# Editing a minibinder against a DUF2917 family protein

A glutamate sits in the loop between two strands of the target, its negative charge right beside a row of hydrophobic side chains. The target is a DUF2917 family protein from Chromobacteriaceae, possibly a single domain of it, and the binder is an 87-residue minibinder.

Target sequence: MSHSLRLELAKGELLVMQLSRPCQIVARSGAHWLTIDGQDICLQGGDSVQLPAGKLLLEGHGQLEMRPATNTPQCSWLSIASHFQTA

Starting binder: NPPKTVTEIVIIIDEDTGEELTMIFIPTVPASVTEYTRTIVVEDKGDEKTVTVTFDLREPRSTKTETVIVNGKTITFIFIVTVRVNN

Backbone model:
Amino acid sequence: MSHSLRLELAKGELLVMQLSRPCQIVARSGAHWLTIDGQDICLQGGDSVQLPAGKLLLEGHGQLEMRPATNTPQCSWLSIASHFQTA
Amino acid sequence: NPPKTVTEIVIIIDEDTGEELTMIFIPTVPASVTEYTRTIVVEDKGDEKTVTVTFDLREPRSTKTETVIVNGKTITFIFIVTVRVNN
């Protein structure tokens, strides 16, 4: 997709989606738990992660943004190790 | 009020490319609540539109379609809310 989507997850809400292409997920506020490819990723306010195509399960609360994937060869979420250390 | 299960499906279509994204929300909705609102913000290169729809959960199935133009692109949102009374 060439546009970004912002939405609010309510406490106790589950979001399921099938990503047809890589995208970036940004937790603009709150705390979120993502599950993709059997991997669990925790995001807090300000954190982001680049995800591959696949089935995504999202839980938590707060504002989320889905953005187009970056074409950076070293994927910025892999370069920001503190993202995973603070989760 | 009898127990109920609420499922919300949002289909987001970029009418210019035909690309689709399907999101499935499974909210936690108290049995006494009869109104359900979804807000999604779409943004492209600084142009931003907000889509807000409200559903009456006393209806077993409701569909609402909204179309916005964002940065010259036509984006269609199809919201489908299904309420199943558990017996």

All structures and effects on binding described here are computed, and none has been tested experimentally. Each trial is compared with the parent sequence, the best design so far, and its edits are carried forward only if they improve on it.

## Trial 1: R to I at position 38

Binder R38, on strand 3, forms a salt bridge with that glutamate, target E13, and a hydrogen bond to the backbone of target E8. When isoleucine is introduced, predicted binding is greatly weakened. The variant has no reliable placement on the target, probably because a hydrocarbon side chain can supply neither polar link.

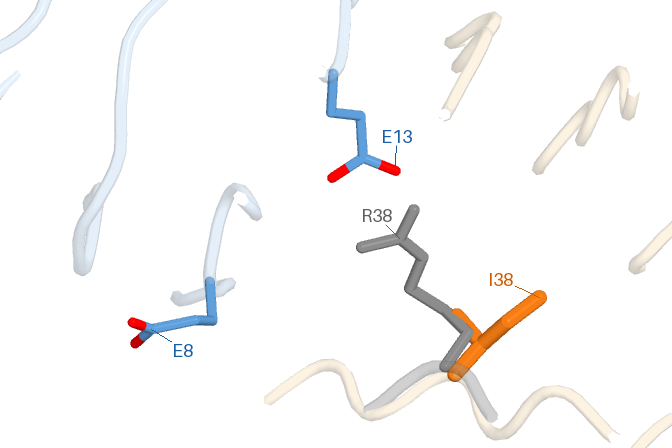
R to I at position 38 near target E8 and E13, overlaid on the earlier pose, with the old side chain gray, the new one orange and target residues blue. The close-ups each come from a single predicted structure, whose polar contacts are dashed; the text counts only contacts that most of the models share.

## Trial 2: P to K at position 27, V to E at position 41, I to L at position 75

Binder P27 rests against target E13, V41 lies on target R6 and pairs with its backbone, and I75 grazes target H3. In this variant, predicted recognition is better, and it becomes the parent sequence.

K27 still rests on target E13, E41 gains a salt bridge to target R6, and L75 packs against target H3, though a few contacts elsewhere disappear. Better charge matching or packing could be responsible, but no edit can be credited alone.

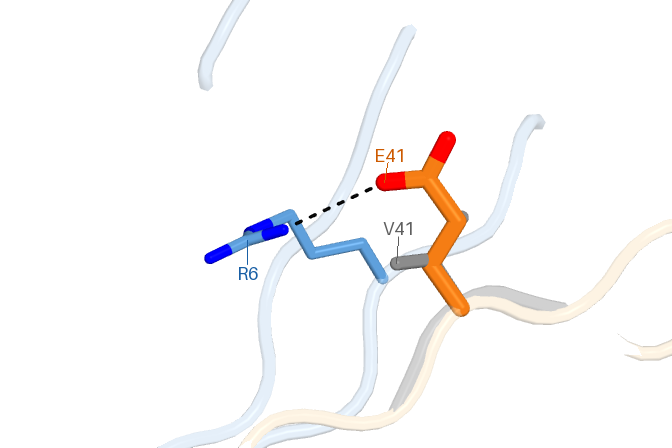
V to E at position 41, beside target R6.

## Trial 3: M to V at position 23, F to L at position 25, E to G at position 43

On strand 2, binder M23 covers target L7, L15 and M17, while F25 covers target L7, L9, E13 and L15. Binder E43 pairs with the backbone of target S4. For predicted binding, the combination is very harmful.

The binder shifts, both smaller hydrophobic residues lose target L7, L25 also loses target L9, and G43 pairs with target W77 instead. An underfilled hydrophobic patch is plausible, although the flexible glycine may contribute.

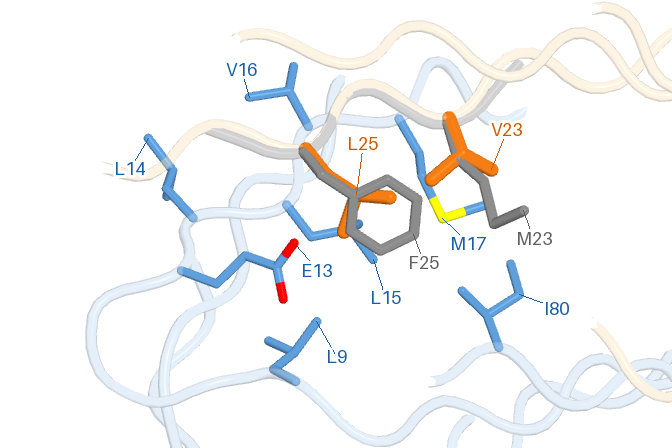
F to L at position 25 and M to V at position 23 near target L9, L15 and M17, with the old binder overlaid on the new pose.

## Trial 4: K to R at position 27

Binder K27 lies against target E13. Predicted binding after this edit remains comparable, so lysine stays. R27 keeps that contact and reaches target A10, while binder Y36 loses its hydrogen bond to target E13. Either long, positive side chain seems to suit this spot.

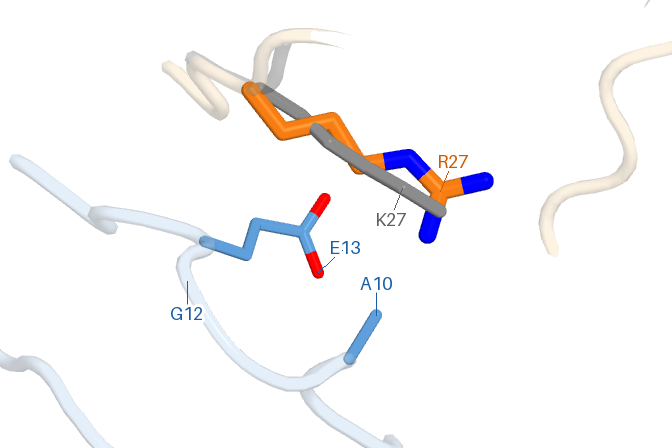
K to R at position 27, near target A10, G12 and E13.

## Trial 5: K to L at position 4

Binder K4, on strand 1, has no lasting contact with the target. With leucine introduced, predicted binding is essentially unchanged. The new residue also stays clear of the interface. Binder Y36 again loses its hydrogen bond, suggesting that this bond is dispensable.

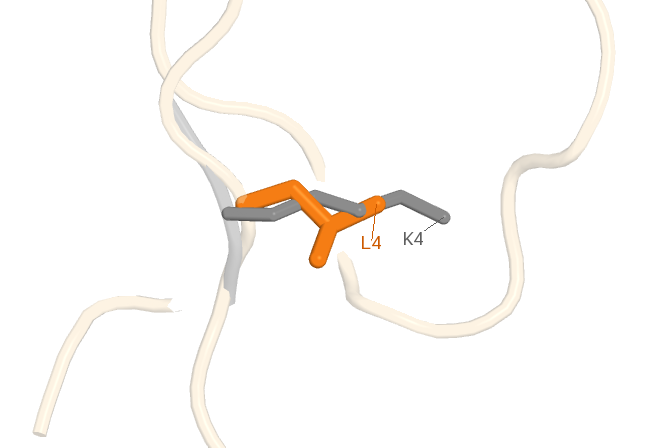
K to L at position 4, with no target residue close enough to draw.

## Trial 6: I to A at position 24

Binder I24 makes a backbone hydrogen bond with target V16. In the alanine variant, predicted recognition is intact. The bond survives, which probably explains the tolerance: pairing between strands uses main-chain atoms that alanine also has.

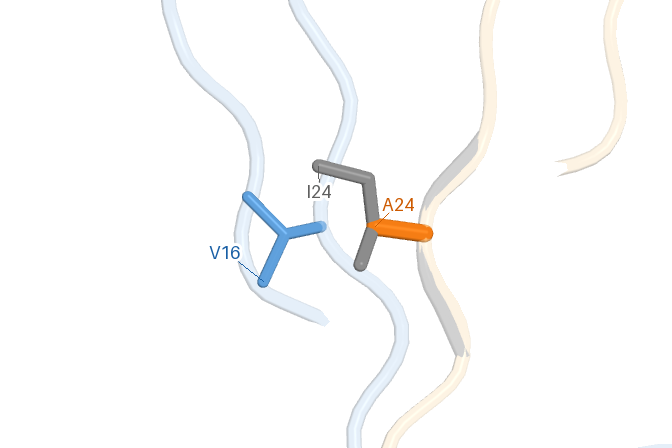
I to A at position 24, beside target V16.

## Trial 7: R to H at position 38, E to M at position 48, K to L at position 73

Binder R38 holds target E8 and E13, E48 forms a salt bridge with target R6, and K73 touches target H3. For modelled binding, these edits are severely harmful.

The binder moves, leaving H38 against target S82 and F84, M48 without a steady partner, and L73 only brushing target H3. Histidine is shorter than arginine and mostly uncharged, so losing R38 is a likely cause, in line with trial 1, though the other edits may share the blame.

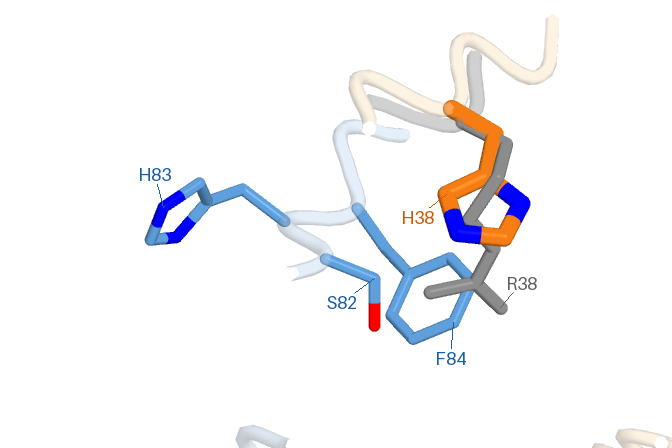
R to H at position 38 near target S82, H83 and F84, with the old binder overlaid on the new pose.

## Trial 8: T to I at position 22

Binder T22 only skims target V16, M17 and Q18. Predicted binding after this edit improves, and I22 joins the parent sequence.

Isoleucine itself just brushes target V16 and M17, so its own contacts do not explain the gain. Elsewhere, binder L21 packs on target M17 and binder E43 adds a hydrogen bond to target S4. The edit may help by settling strand 2 into place.

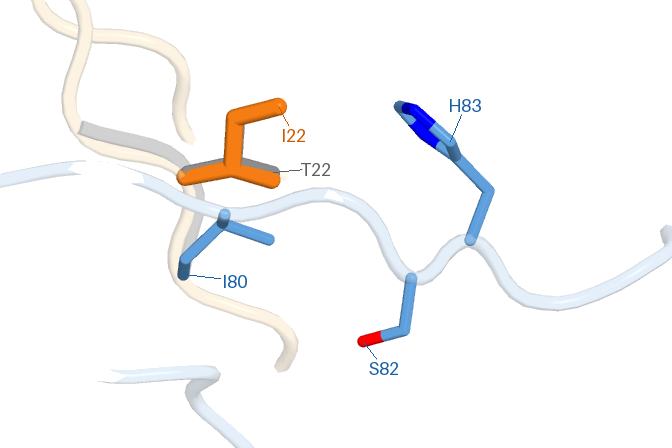
T to I at position 22 near target I80, S82 and H83, with the old binder overlaid on the new pose.

## Trial 9: F to N at position 25

The ring of binder F25 spans target L7, L9, E13 and L15. When asparagine is introduced, predicted binding is sharply weakened. N25 hydrogen-bonds to target E13 but leaves all three leucines, and binder M23 loses target L7. One polar bond apparently cannot replace broad hydrophobic coverage.

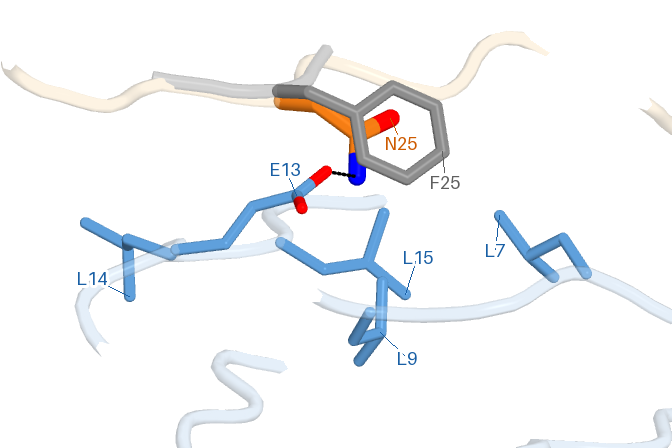
F to N at position 25, among target L7, L9, E13 and L15.

## Trial 10: K to Q at position 27, E to K at position 43, R to V at position 84

Binder K27 rests on target E13, E43 bonds to target S4 through the backbone and a second hydrogen bond, and R84 has no stable target contact. In this variant, predicted recognition is much poorer.

Q27 hydrogen-bonds to target E13, K43 keeps only the backbone bond, and V84 remains uninvolved. Removing a positive charge near target E13, or adding one near target R6, could be costly, but the effects cannot be separated.

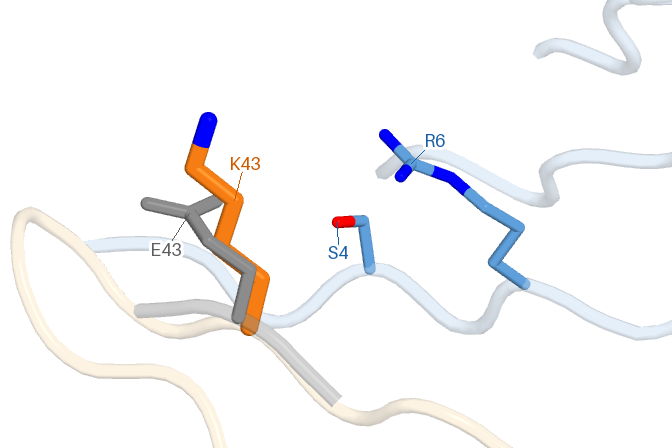
E to K at position 43, near target S4 and R6.

## Trial 11: E to Y at position 48

Binder E48, on strand 4, forms a salt bridge with target R6. For predicted binding, the edit is inconsequential, and glutamate stays. Y48 packs against target R6 and hydrogen-bonds to target E65, while binder E41 also loses its salt bridge. The new contacts may offset the lost charge pairs.

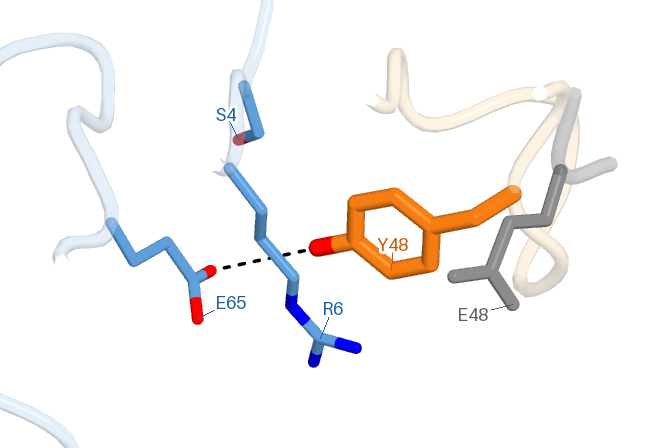
E to Y at position 48, near target S4, R6 and E65.

## Trial 12: E to D at position 19, I to Y at position 40, D to Q at position 44

Binder E19 makes a salt bridge with target R21 and a hydrogen bond to target S76. Binder I40 grazes target L5 and R6, and D44 touches target H3. Predicted binding after these edits deteriorates.

The shorter D19 keeps the salt bridge but misses target S76. Y40 packs on target L5 and L7, and Q44 bonds to target S2 and H3. Those additions may not repay losses elsewhere, including binder L21's contact with target M17, but the cause is unclear.

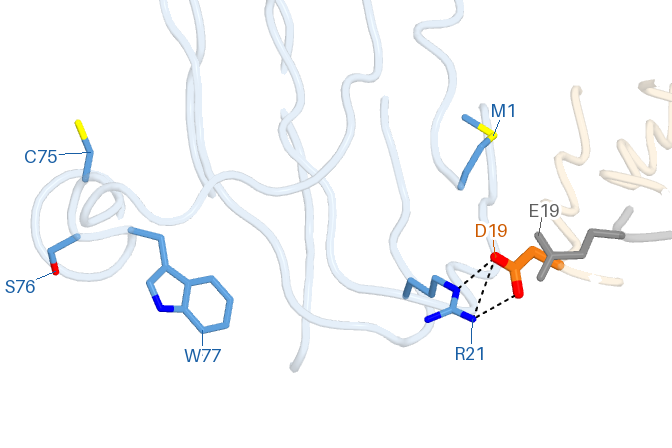
E to D at position 19, near target R21 and S76.

## Trial 13: L to Y at position 21, E to S at position 41, E to K at position 43

Binder L21 nestles against target M17, W77 and L78, while E41 and E43 pair with target R6 and S4. When the three edits are introduced, predicted binding is weakened.

The binder is repositioned: Y21 bonds to target H3, and S41 and K43 pair with the backbone of target S79 and W77. Binder M23 and F25 both lose target L7. The edits together seem to favor a less suitable strand pairing.

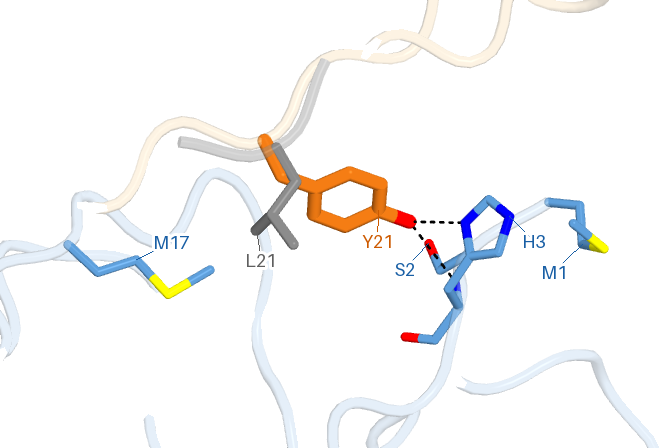
L to Y at position 21 near target H3 and M17, with the old binder overlaid on the new pose.

## Trial 14: L to V at position 21

Binder L21 contacts the hydrophobic trio of target M17, W77 and L78. In the valine variant, predicted recognition is poorer. V21 makes only glancing contact with target M1, L5 and M17. Though still hydrophobic, it is probably too short to fill the space.

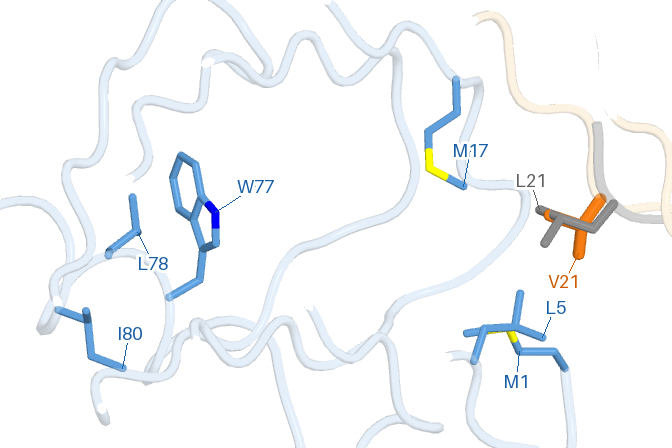
L to V at position 21, near target M17, W77 and L78.

## Trial 15: E to F at position 19

Binder E19 links to target R21 and S76. For predicted binding, the switch to phenylalanine is very harmful. F19 packs against target M1 and R21 but makes neither polar bond, suggesting that this position needs charge complementarity more than bulk.

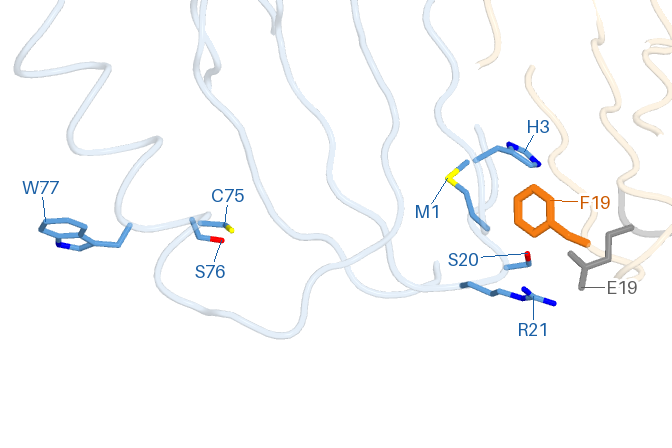
E to F at position 19, near target M1, R21 and S76.

## Trial 16: K to E at position 27

Binder K27 sits against target E13. Predicted binding after this charge reversal deteriorates greatly. The binder shifts, with E27 touching target F84 and still lying close to target E13. Repulsion between the two glutamates is the likely reason, consistent with arginine being tolerated here.

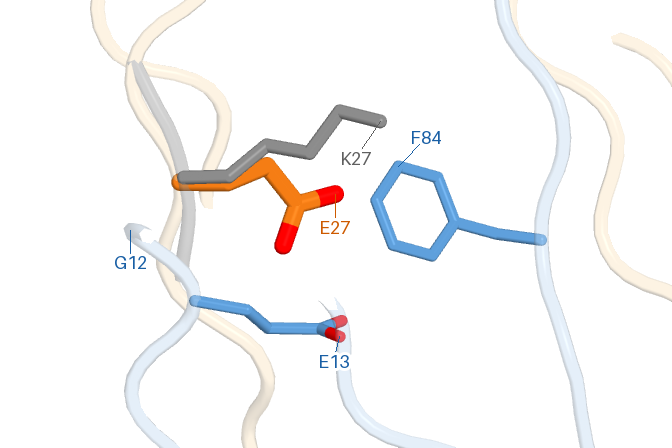
K to E at position 27 near target G12, E13 and F84, with the old binder overlaid on the new pose.

## Trial 17: E to A at position 19, L to S at position 21, T to N at position 82

Binder E19 engages target R21 and S76, L21 packs on target M17, W77 and L78, and T82 has no persistent target contact. With these edits introduced, predicted binding is weakened. None of the new residues holds on to the target. The lost contacts at 19 and 21 probably account for this, as the single edits there suggest.

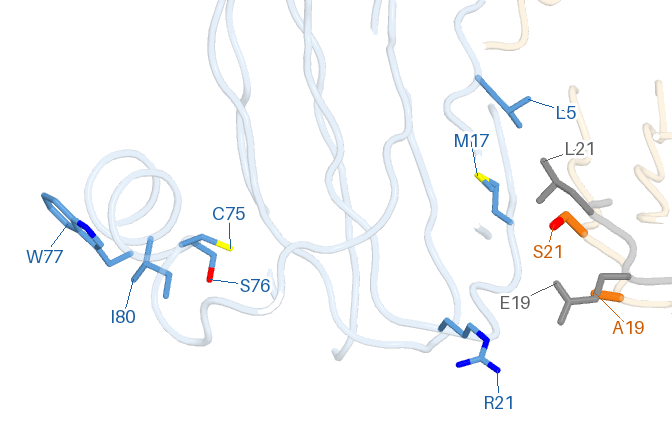
L to S at position 21 and E to A at position 19, near target M17, R21, S76 and W77.

## Trial 18: E to I at position 41

Binder E41 meets target R6 through a backbone bond, packing and a salt bridge. In the isoleucine variant, predicted recognition is intact but no better. I41 keeps the backbone bond and packing, so the salt bridge appears optional, and is unlikely to explain the gain in trial 2 by itself.

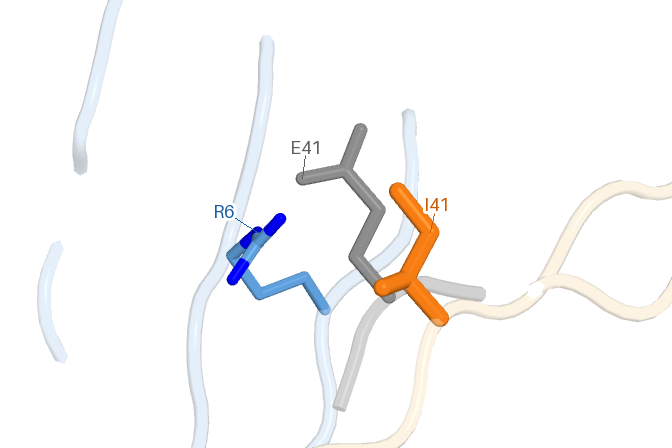
E to I at position 41, beside target R6.

## The final design

The best design comes from trial 8 and carries P to K at position 27, V to E at position 41, I to L at position 75 and T to I at position 22. Its interface is confidently modelled, and it is predicted to bind better than the starting design.

Final binder: NPPKTVTEIVIIIDEDTGEELIMIFIKTVPASVTEYTRTIEVEDKGDEKTVTVTFDLREPRSTKTETVIVNGKTLTFIFIVTVRVNN

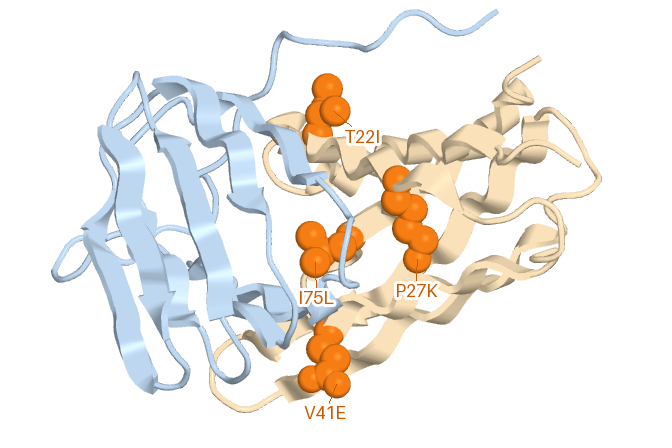
The final complex, with the target pale blue, the binder pale orange and side chains that differ from the start as orange spheres.

## What this target wants from a binder

The predictions favor backbone pairing on two sides, with binder positions 24 and 26 against target V16 and L14, and binder 41 and 43 against target R6 and S4. Between these, they favor sizeable hydrophobic side chains over the target's leucines and M17: leucine at binder 21, phenylalanine at 25 and, less certainly, methionine at 23. Isoleucine is preferred to threonine at 22.

Around that patch, they favor arginine at binder 38 and lysine or arginine at 27 near target E13, and glutamate at 19 facing target R21. Binder positions 4, 24, 41 and 48 each tolerate a change of side chain. The edits to avoid, according to the models, are shrinking the hydrophobic residues at 21 and 25 or making them polar, removing the charge at 19 or 38, and placing an acidic residue at 27.